# Supplementary Note: Sequential edits to a nanobody against an Enterococcus PTS EIIA type-2 domain protein

## The target surface and the starting binder

The surface covered by the binder is a mixed one: greasy patches from helices, a strand and a loop lie beside lysines, arginines and a few acidic side chains. It belongs to a PTS EIIA type-2 domain-containing protein from Enterococcus, part of a family that relays phosphoryl groups during bacterial sugar uptake. The binder is a nanobody. Structures and outcomes alike are computed from models and their interfaces; nothing here has been measured in an experiment.

Target sequence: MNASPLYQIFLDRELISKQQVYQFIAETAVPLLTTKEKGQIVDSFIAREKIGNNQIADQVVLPHLENSLLKKSEIYLIRLKEEMQEWTKDIQNIKLIIVILLKEDETFEEKKEISNFTRKLADEQFLEKLLTLKTEADFYKEIQKNEEEK

Starting binder sequence: QVQLVESGGGVVQTGDSLMLSCTVSGHTLSTFNSGWFRQTPRKQREFVAAIDKDGELTIYGNSVKGRFTVSRDNAKNMVYLRMNSLKPEDTAVYFCAVSPILSVLIAIKTDYAYWGQGTQVTVSS

Folding the sequences together gives this model.
């Protein structure tokens, strides 16, 4: 089976601050854009934080945005090598960053696929498995596991 | 401010149908995604169903898929949950919630900004 283009998995990353994570996401998602445009992506993540808490479970945050600068929708699963002690003053000890990048005017079929993935995020057991899996192949297997339940 | 009031709960028999309504006031519903959650005394609040602001995307929890239908009427500022083939396991307090955030995250309870007080549904054997 080939890897889905929707998902990118980054294991054992050495990112030590929220700013480094947001910059990494912008560099990965829109590598051909200018430094100013990448900064606009980072600013959009920061603006979302003012609306509400991105933490969805112990050790897990879900930064997300919809933005016209994105050419495709993606889901990043970033697990850090070491826990980040402080994401914000109110969010501590983060190990897994799950990122939803939604392009504007995305198709219904793609939105449905992303929404089915986000339904799994409501399952704390699923998140606990992602915190411990060792390989990208195991992440892909877990993401696709039990999708046959209709 | 934004207020949500659920109605339509009650005591029913196994196999019955019931429709819950959620009235949203203080803001137009058309800018919000809407969701239904439920809670029993010994468990965490569980996702039931959600519908995006345009009514195009719906998501259901595994335990209710095929039996429940979420819908909305933006002109009336109302969200609905039609519950068919009810089982004793569906007994819970049902909460309506709305979120101005990304439509693909409608199953994530932490993204819901406004919540109703809940309505009790009890399904007898």
């Amino acid at each position: 089976m080939n890897a889905s283009p929707l998902y990118q998995i980054f294991l054992d990353r050495e990112l030590i601050s929220k700013q480094q994570v947001y910059q990494f996401i912008a560099e990965t998602a829109v590598p051909l854009l200018t430094t100013k445009e990448k900064g606009q992506i980072v600013d959009s993540f920061i603006a979302r934080e003012k609306i509400g808490n991105n933490q969805i479970a112990d050790q897990v945050v879900l930064p997300h945005l919809e933005n016209s600068l994105l050419k495709k929708s993606e889901i990043y699963l970033i697990r850090l090598k070491e826990e980040m002690q402080e994401w914000t003053k109110d969010i501590q000890n983060i190990k897994l960053i799950i990122v939803i990048l939604l392009k504007e005017d995305e198709t219904f079929e793609e939105k449905k696929e992303i929404s089915n993935f986000t339904r799994k995020l409501a399952d704390e057991q699923f998140l606990e498995k992602l915190l411990t899996l060792k390989t990208e192949a195991d992440f892909y297997k877990e993401i696709q596991k039990n999708e046959e339940e209709k | 401010q934004v207020q949500l009031v659920e109605s339509g709960g009650g005591v029913v028999q196994t196999g019955d149908s019931l429709m819950l309504s959620c009235t949203v006031s203080g803001h137009t519903l058309s800018t919000f995604n809407s969701g239904w959650f439920r809670q029993t005394p010994r468990k965490q609040r569980e996702f039931v169903a959600a519908i995006d602001k345009d009514g195009e995307l719906t998501i259901y929890g595994n335990s209710v898929k095929g039996r429940f239908t979420v819908s909305r009427d933006n002109a009336k500022n109302m969200v609905y949950l039609r519950m068919n083939s009810l089982k004793p396991e569906d007994t819970a307090v049902y909460f309506c919630a709305v979120s101005p955030i990304l439509s693909v995250l409608i199953a994530i309870k932490t993204d819901y900004a406004y919540w109703g007080q809940g309505t009790q549904v009890t399904v007898s054997s």

Residues are numbered sequentially along each chain, not by an antibody scheme.

In the starting model, CDR3 of the binder supplies most of the interface. Binder L102 and L105 lie against target H64, V104 sits among target L102, K111 and I114, and I108 meets target T118 and L121. Binder D111 forms a salt bridge with target R48. From CDR2, binder L57 and I59 cover target K112, S115 and R119, while framework residues F47 and N62 also contact R119. Each round below tries an edit on the baseline, meaning the best design so far.

## Round 1: L105K

Binder L105 lies in CDR3, where its nonpolar side chain rests on target H64 and T118. The edit replaces it with a long, positively charged lysine.

With L105K, the predicted hold of the binder on the target loosens greatly, and the baseline is kept. The model gives no reliable placement for K105, so its contacts cannot be read. A likely reason is that a charged side chain is costly to bury where a nonpolar one sat.

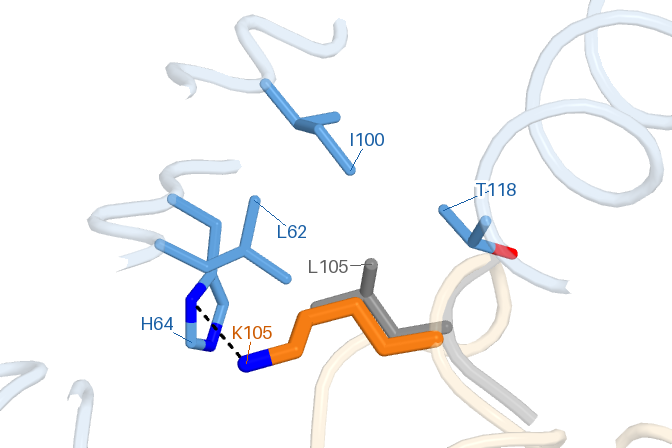
Close-up of L105K, with the old side chain gray, the new one orange and target residues L62, H64, I100 and T118 blue. Here and below, any dashes link polar atoms that lie close in one sampled model; the discussion ignores those that don't recur across predictions.

## Round 2: A107L

Binder A107, also in CDR3, is a small residue resting against target R119. The edit keeps it nonpolar but makes it considerably larger.

Relative to the running best, A107L probably binds worse, according to the prediction, and it is not carried forward. The new side chain has no dependable modelled position. Leucine's extra bulk may simply be hard to fit at this point.

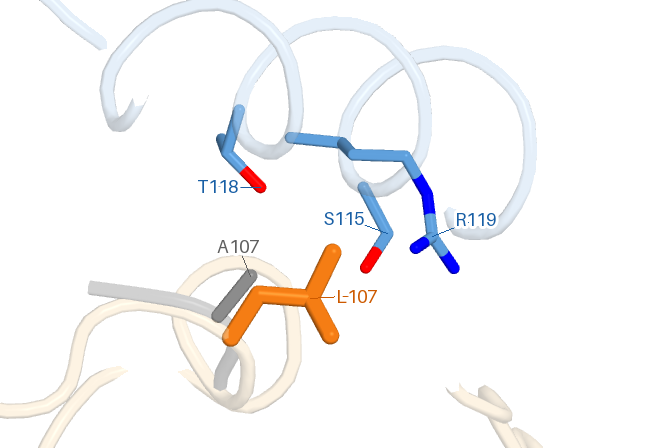
Close-up of A107L beside target residues S115, T118 and R119.

## Round 3: V104E

Binder V104 sits in CDR3 against target L102, K111 and I114, and its backbone hydrogen-bonds to T118. The edit puts a negatively charged glutamate there.

Binding to the target is what is examined for the V104E variant, and the predicted result is a loss relative to the running best, so V104 stays. The pose of E104 is too uncertain to interpret. Although K111 carries the opposite charge, the nonpolar neighbors L102 and I114 probably suit valine better.

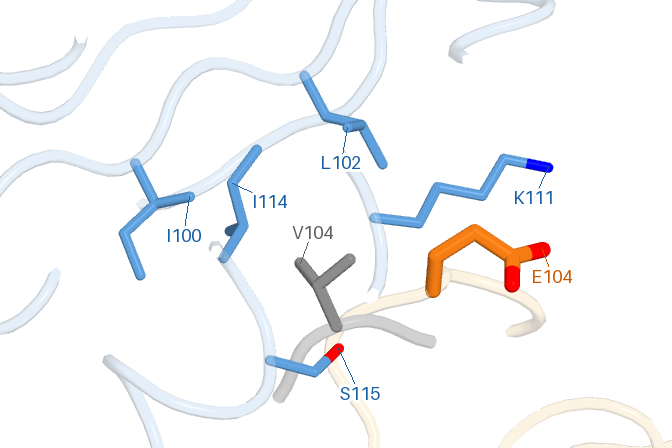
Close-up of V104E, with target residues I100, L102, K111, I114 and S115.

## Round 4: L57F

Binder L57 belongs to CDR2 and covers target K112 and S115. The edit exchanges a branched nonpolar side chain for a flat aromatic one.

The logged prediction for L57F reads: binder likely looser than the running best. The baseline is unchanged. F57 is not placed with confidence, so the contacts do not explain the loss; phenylalanine's different size and shape are a possible cause.

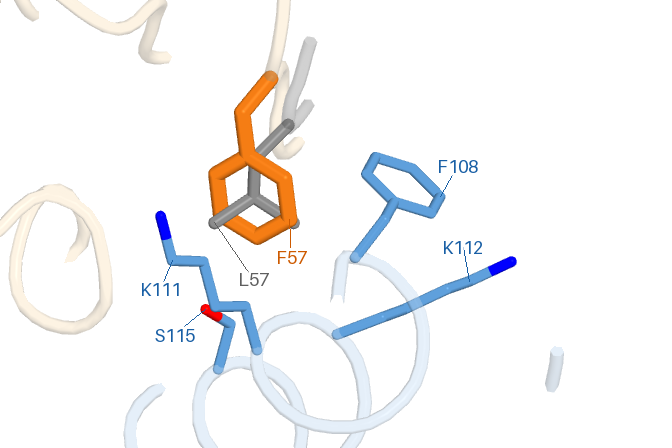
Close-up of L57F, with target residues F108, K111, K112 and S115.

## Round 5: A107E

This edit returns to binder A107, the small residue against target R119, and introduces a longer, acidic side chain.

With A107E, the hold of the binder on the target is predicted to loosen by a large margin, and A107 remains. No trustworthy pose emerges for E107. A charge opposite to that of R119 might have been expected to help, yet leucine also fares worse here, which suggests that size is a problem at this position.

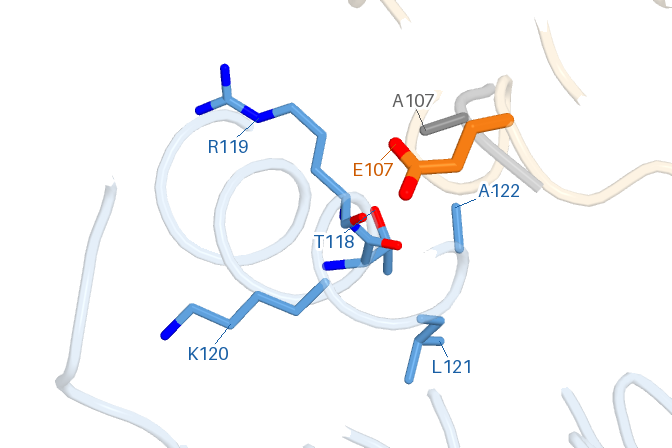
Close-up of A107E, with target residues T118, R119, K120, L121 and A122.

## Round 6: S103N

Binder S103 lies in CDR3 and makes only slight contact with target S115. The edit gives it a longer side chain ending in an amide.

Relative to the running best, S103N probably binds much better, by this prediction, and it becomes the new baseline. N103 now hydrogen-bonds to target E66 and lies against it. Nearby, the backbone of binder L105 gains hydrogen bonds to S115 and T118, and I108 reaches I56; in exchange, the V104 backbone bond to T118 and the L105 side-chain contacts with H64 and T118 disappear. The longer polar side chain plausibly helps by reaching E66, but the loop's other changes may matter as much.

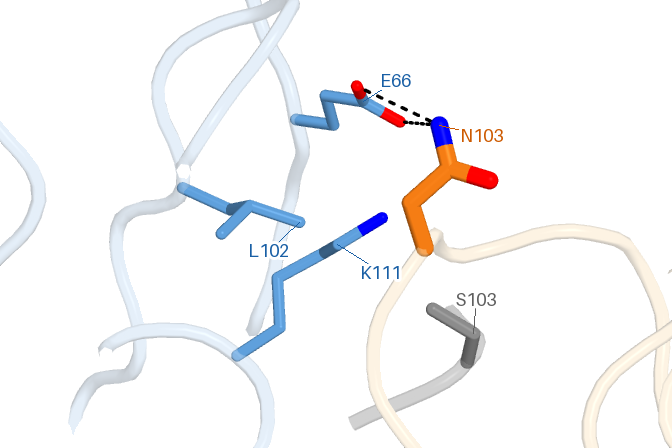
Close-up of S103N, with target residues E66, L102 and K111.

## Round 7: D111Q

Binder D111, near the end of CDR3, forms a salt bridge with target R48 and a hydrogen bond to H64. The edit removes the charge and lengthens the side chain.

Binding to the target is what is examined for the D111Q variant, and the predicted result is a gain over the running best, so Q111 joins N103 in the baseline. The Q111 side chain hydrogen-bonds to the backbone of N53 and rests on I56. Binder T110 also gains a hydrogen bond to the backbone of Q55, and I106 reaches H64. Glutamine's extra length and neutral polarity may suit this loop well enough to repay the lost salt bridge.

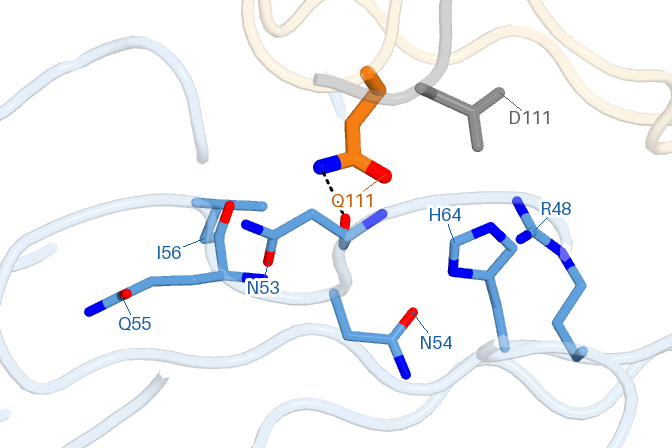
Close-up of D111Q, with target residues R48, N53, N54, Q55, I56 and H64.

## Round 8: N103A

Binder N103, now in the baseline, hydrogen-bonds to target E66 and lies against it. The edit cuts the side chain back to a methyl group.

The logged prediction for N103A reads: binder likely on par with the running best. The baseline keeps N103. A103 makes only light contact with E66, L102 and K111, while binder Q111 adds a hydrogen bond to H64. That new bond may offset the lost one, and the parity cautions against crediting the E66 bond with all of the earlier gain.

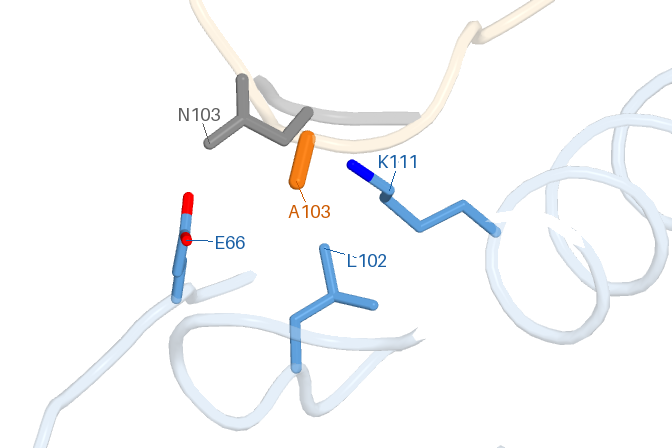
Close-up of N103A, with target residues E66, L102 and K111.

## Round 9: L105P

In the current baseline, the backbone of binder L105 hydrogen-bonds to target S115 and T118, and its side chain lies against S115. The edit introduces proline, whose ring restricts the backbone.

With L105P, the predicted hold of the binder on the target loosens, and L105 is kept. The backbone bond to S115 survives, but the one to T118 is gone. The N103 side chain also leaves E66, although the N103 backbone now bonds to E66 and K111. Proline's reduced capacity for backbone hydrogen bonding is a likely contributor.

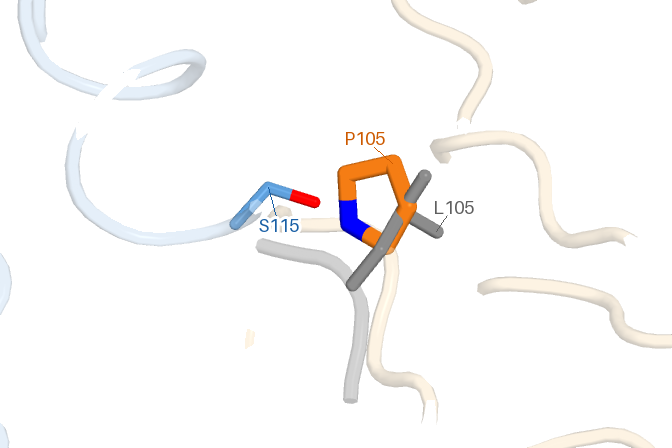
Close-up of L105P beside target residue S115.

## Round 10: L105F

The same binder leucine, with its backbone bonds to target S115 and T118, is now exchanged for a bulkier aromatic residue.

Relative to the running best, L105F probably binds far worse, as modelled, and the baseline stands. F105 only grazes T118, the backbone bonds are absent, and N103 loses its contacts with E66. The larger ring probably does not fit without disturbing this stretch of CDR3.

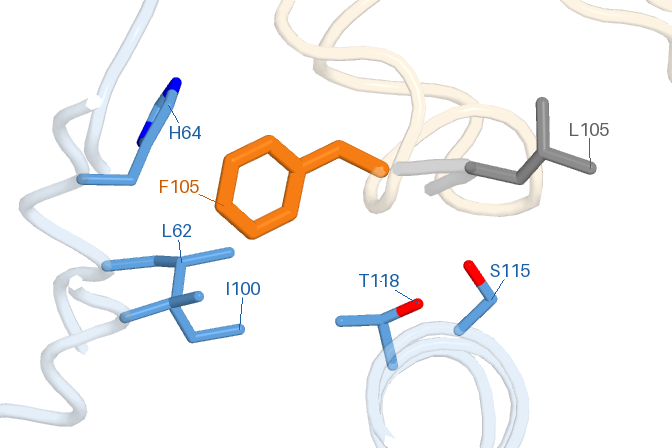
Close-up of L105F, with target residues L62, H64, I100, S115 and T118.

## Round 11: L105D

Here binder L105, still bonded through its backbone to target S115 and T118, gives way to a short, negatively charged aspartate.

Binding to the target is what is examined for the L105D variant, and the predicted result is a heavy loss relative to the running best. L105 stays. D105 has no reliable pose. Since lysine also does badly here, the trouble probably lies in charge itself rather than in its sign.

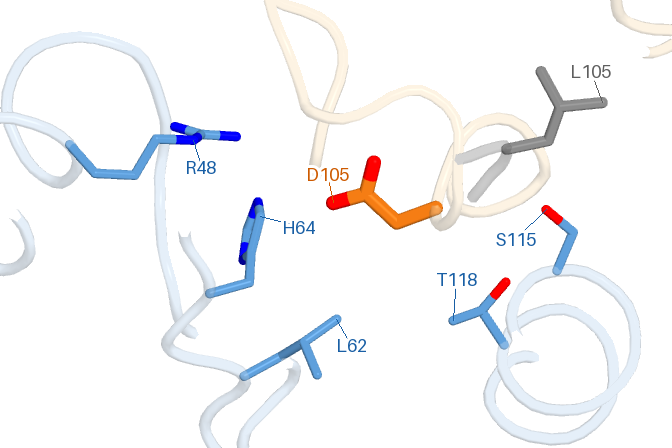
Close-up of L105D, with target residues R48, L62, H64, S115 and T118.

## Round 12: I59V

Binder I59, in CDR2, covers target S115, N116 and R119. The edit trims it slightly while keeping it nonpolar and branched.

The logged prediction for I59V reads: binder likely looser than the running best. I59 is retained. V59 still touches S115 and R119 but no longer N116, and the backbone of binder I101 gains a hydrogen bond to R48. The shorter side chain probably covers the surface less completely.

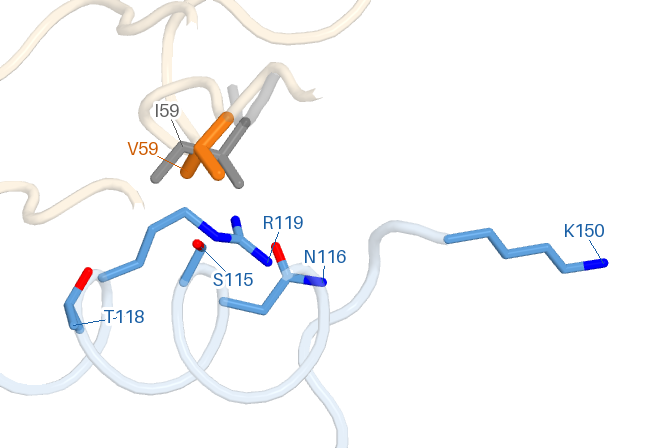
Close-up of I59V, with target residues S115, N116, T118, R119 and K150.

## Round 13: V104G

Binder V104 remains against target L102, K111 and I114. The edit removes its side chain altogether.

With V104G, the hold of the binder on the target is predicted to loosen greatly, so the baseline is unaltered. G104 makes only faint contact with L102 and S115. The loss of nonpolar bulk is the likely reason, and glycine's flexibility may add to it.

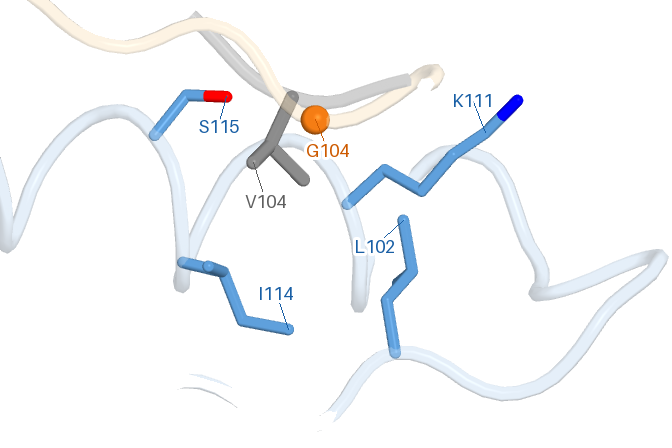
Close-up of V104G, with target residues L102, K111, I114 and S115.

## Round 14: I59T

Binder I59, against target S115, N116 and R119, is now replaced by threonine, which is close to valine in size but more polar.

Relative to the running best, I59T probably binds far worse, on this prediction, and I59 stays. T59 makes only slight contact with N116 and R119. Binder K65 comes near R119, a like charge, and N103 loses its contacts with E66. Valine's milder loss suggests that polarity, beyond size, counts against threonine.

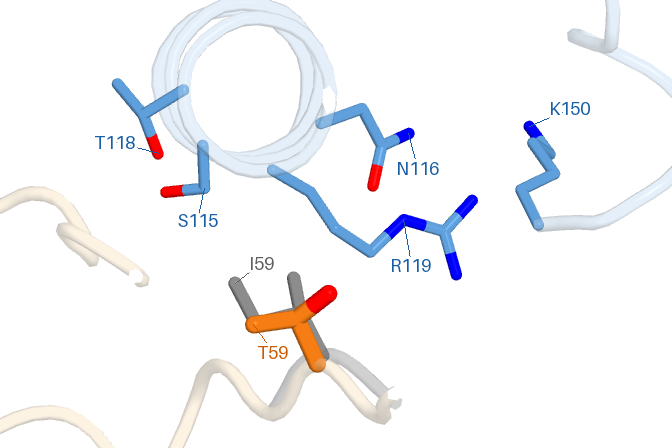
Close-up of I59T, with target residues S115, N116, T118, R119 and K150.

## Round 15: T110L

Binder T110, late in CDR3, uses its side chain to hydrogen-bond to the backbone of target Q55. The edit makes the residue larger and nonpolar.

Binding to the target is what is examined for the T110L variant, and the predicted result is a loss relative to the running best; T110 is kept. L110 lies against I56 instead. That nonpolar contact apparently does not repay the missing hydrogen bond.

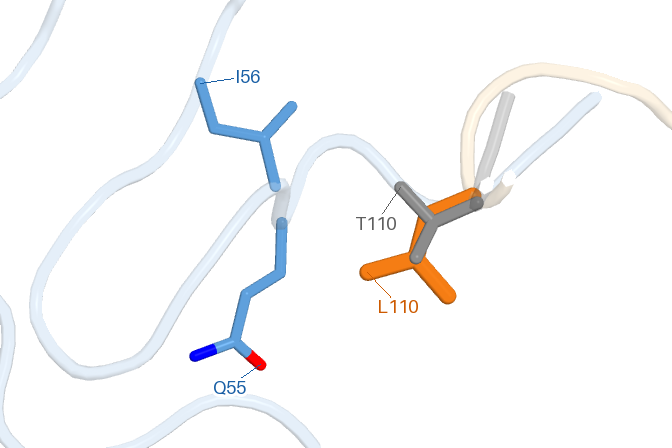
Close-up of T110L, with target residues Q55 and I56.

## Round 16: L57D

Binder L57 in CDR2 now covers target F108, K111 and K112. The edit supplies a short acidic side chain close to those lysines.

The logged prediction for L57D reads: binder likely much looser than the running best. The baseline does not change. D57 does form a salt bridge with K112 and a hydrogen bond to S115, but the nonpolar cover is gone. Contacts also shift elsewhere: binder F47 leaves R119 and N103 leaves E66. The new charge pairing probably cannot make up for these losses.

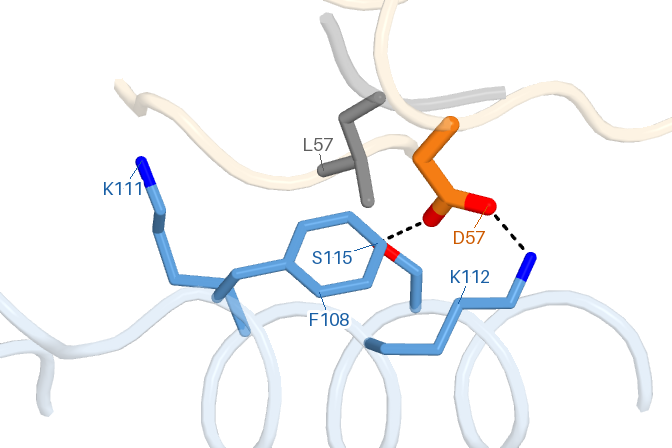
Close-up of L57D, with target residues F108, K111, K112 and S115.

## Round 17: E56I

Binder E56, next to L57 in CDR2, makes only marginal contact with target F108. The edit replaces its charge with a nonpolar side chain.

With E56I, the predicted hold of the binder on the target is essentially unchanged, and E56 is kept. I56 of the binder does lie against F108, a natural pairing of nonpolar groups, but the added contact brings no clear benefit. The contacts do not show why.

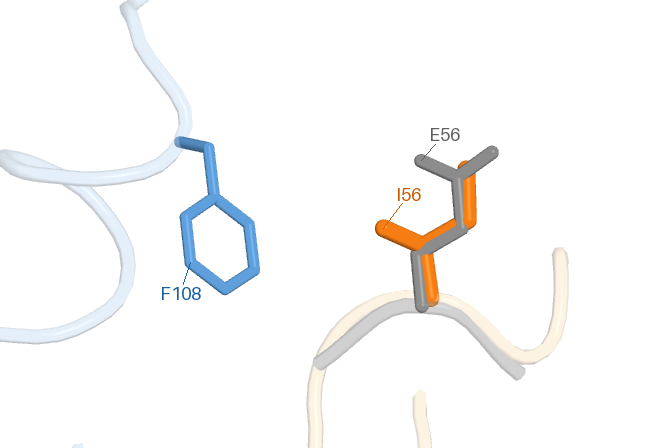
Close-up of E56I beside target residue F108.

## Round 18: I108V

Binder I108, in CDR3, rests on target I56, L121 and A122. The edit shortens the side chain slightly and keeps its nonpolar character.

Relative to the running best, I108V probably binds better, the model suggests, and it enters the baseline. V108 keeps I56 and L121 but gives up A122, while binder I106 gains contact with L62. The slightly smaller side chain may let the loop settle better, though the contacts alone do not establish this.

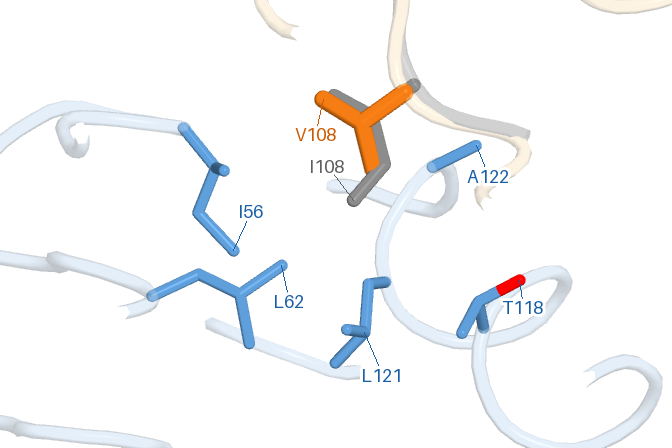
Close-up of I108V, with target residues I56, L62, T118, L121 and A122.

## The final design

The best design combines S103N, D111Q and I108V, and is predicted to bind far better than the starting binder. Its modelled interface is confident, but whether it binds in reality is unknown.

Final binder sequence: QVQLVESGGGVVQTGDSLMLSCTVSGHTLSTFNSGWFRQTPRKQREFVAAIDKDGELTIYGNSVKGRFTVSRDNAKNMVYLRMNSLKPEDTAVYFCAVSPILNVLIAVKTQYAYWGQGTQVTVSS

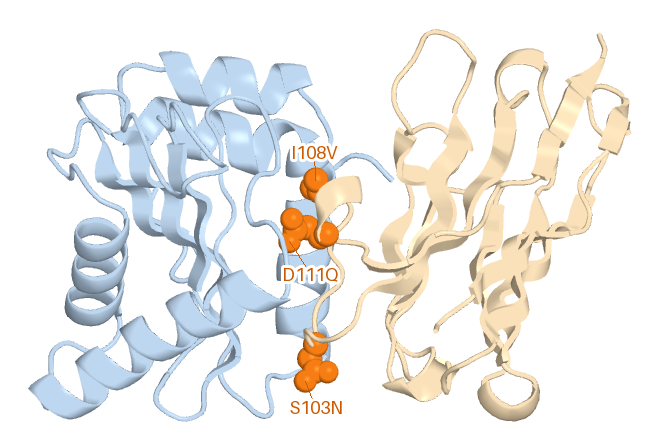
The whole final complex, with the target pale blue, the binder pale orange and the side chains that differ from the start shown as orange spheres.

## What this target wants from a binder

The predictions favor a nonpolar core in CDR3. Binder position 104 wants a medium-sized nonpolar side chain against target L102, K111 and I114; glutamate and glycine both fare worse. Position 105 favors leucine over everything tried: charge of either sign, an aromatic ring and proline all lose. Position 107 should stay small, since leucine and glutamate are both disfavored beside R119. At position 108, valine is preferred to isoleucine against I56 and L121.

CDR2 adds a second nonpolar patch. Leucine at position 57 is favored over phenylalanine and aspartate, even though aspartate pairs with K112. Isoleucine at position 59 outperforms the shorter valine and, more clearly, the polar threonine.

Polar side chains appear most useful at the edge, near the target's 53–56 loop. Glutamine at position 111 and threonine at position 110 can each hydrogen-bond to the target's backbone there, and the edits tried suggest keeping both. Asparagine at position 103 is favored over serine, but alanine later matches asparagine, so the value of its bond to E66 remains uncertain. Position 56 seems tolerant, with glutamate and isoleucine predicted to be equivalent.

What to avoid, on these predictions, is charge within the nonpolar core, extra bulk at position 107, and trading nonpolar cover for a single salt bridge.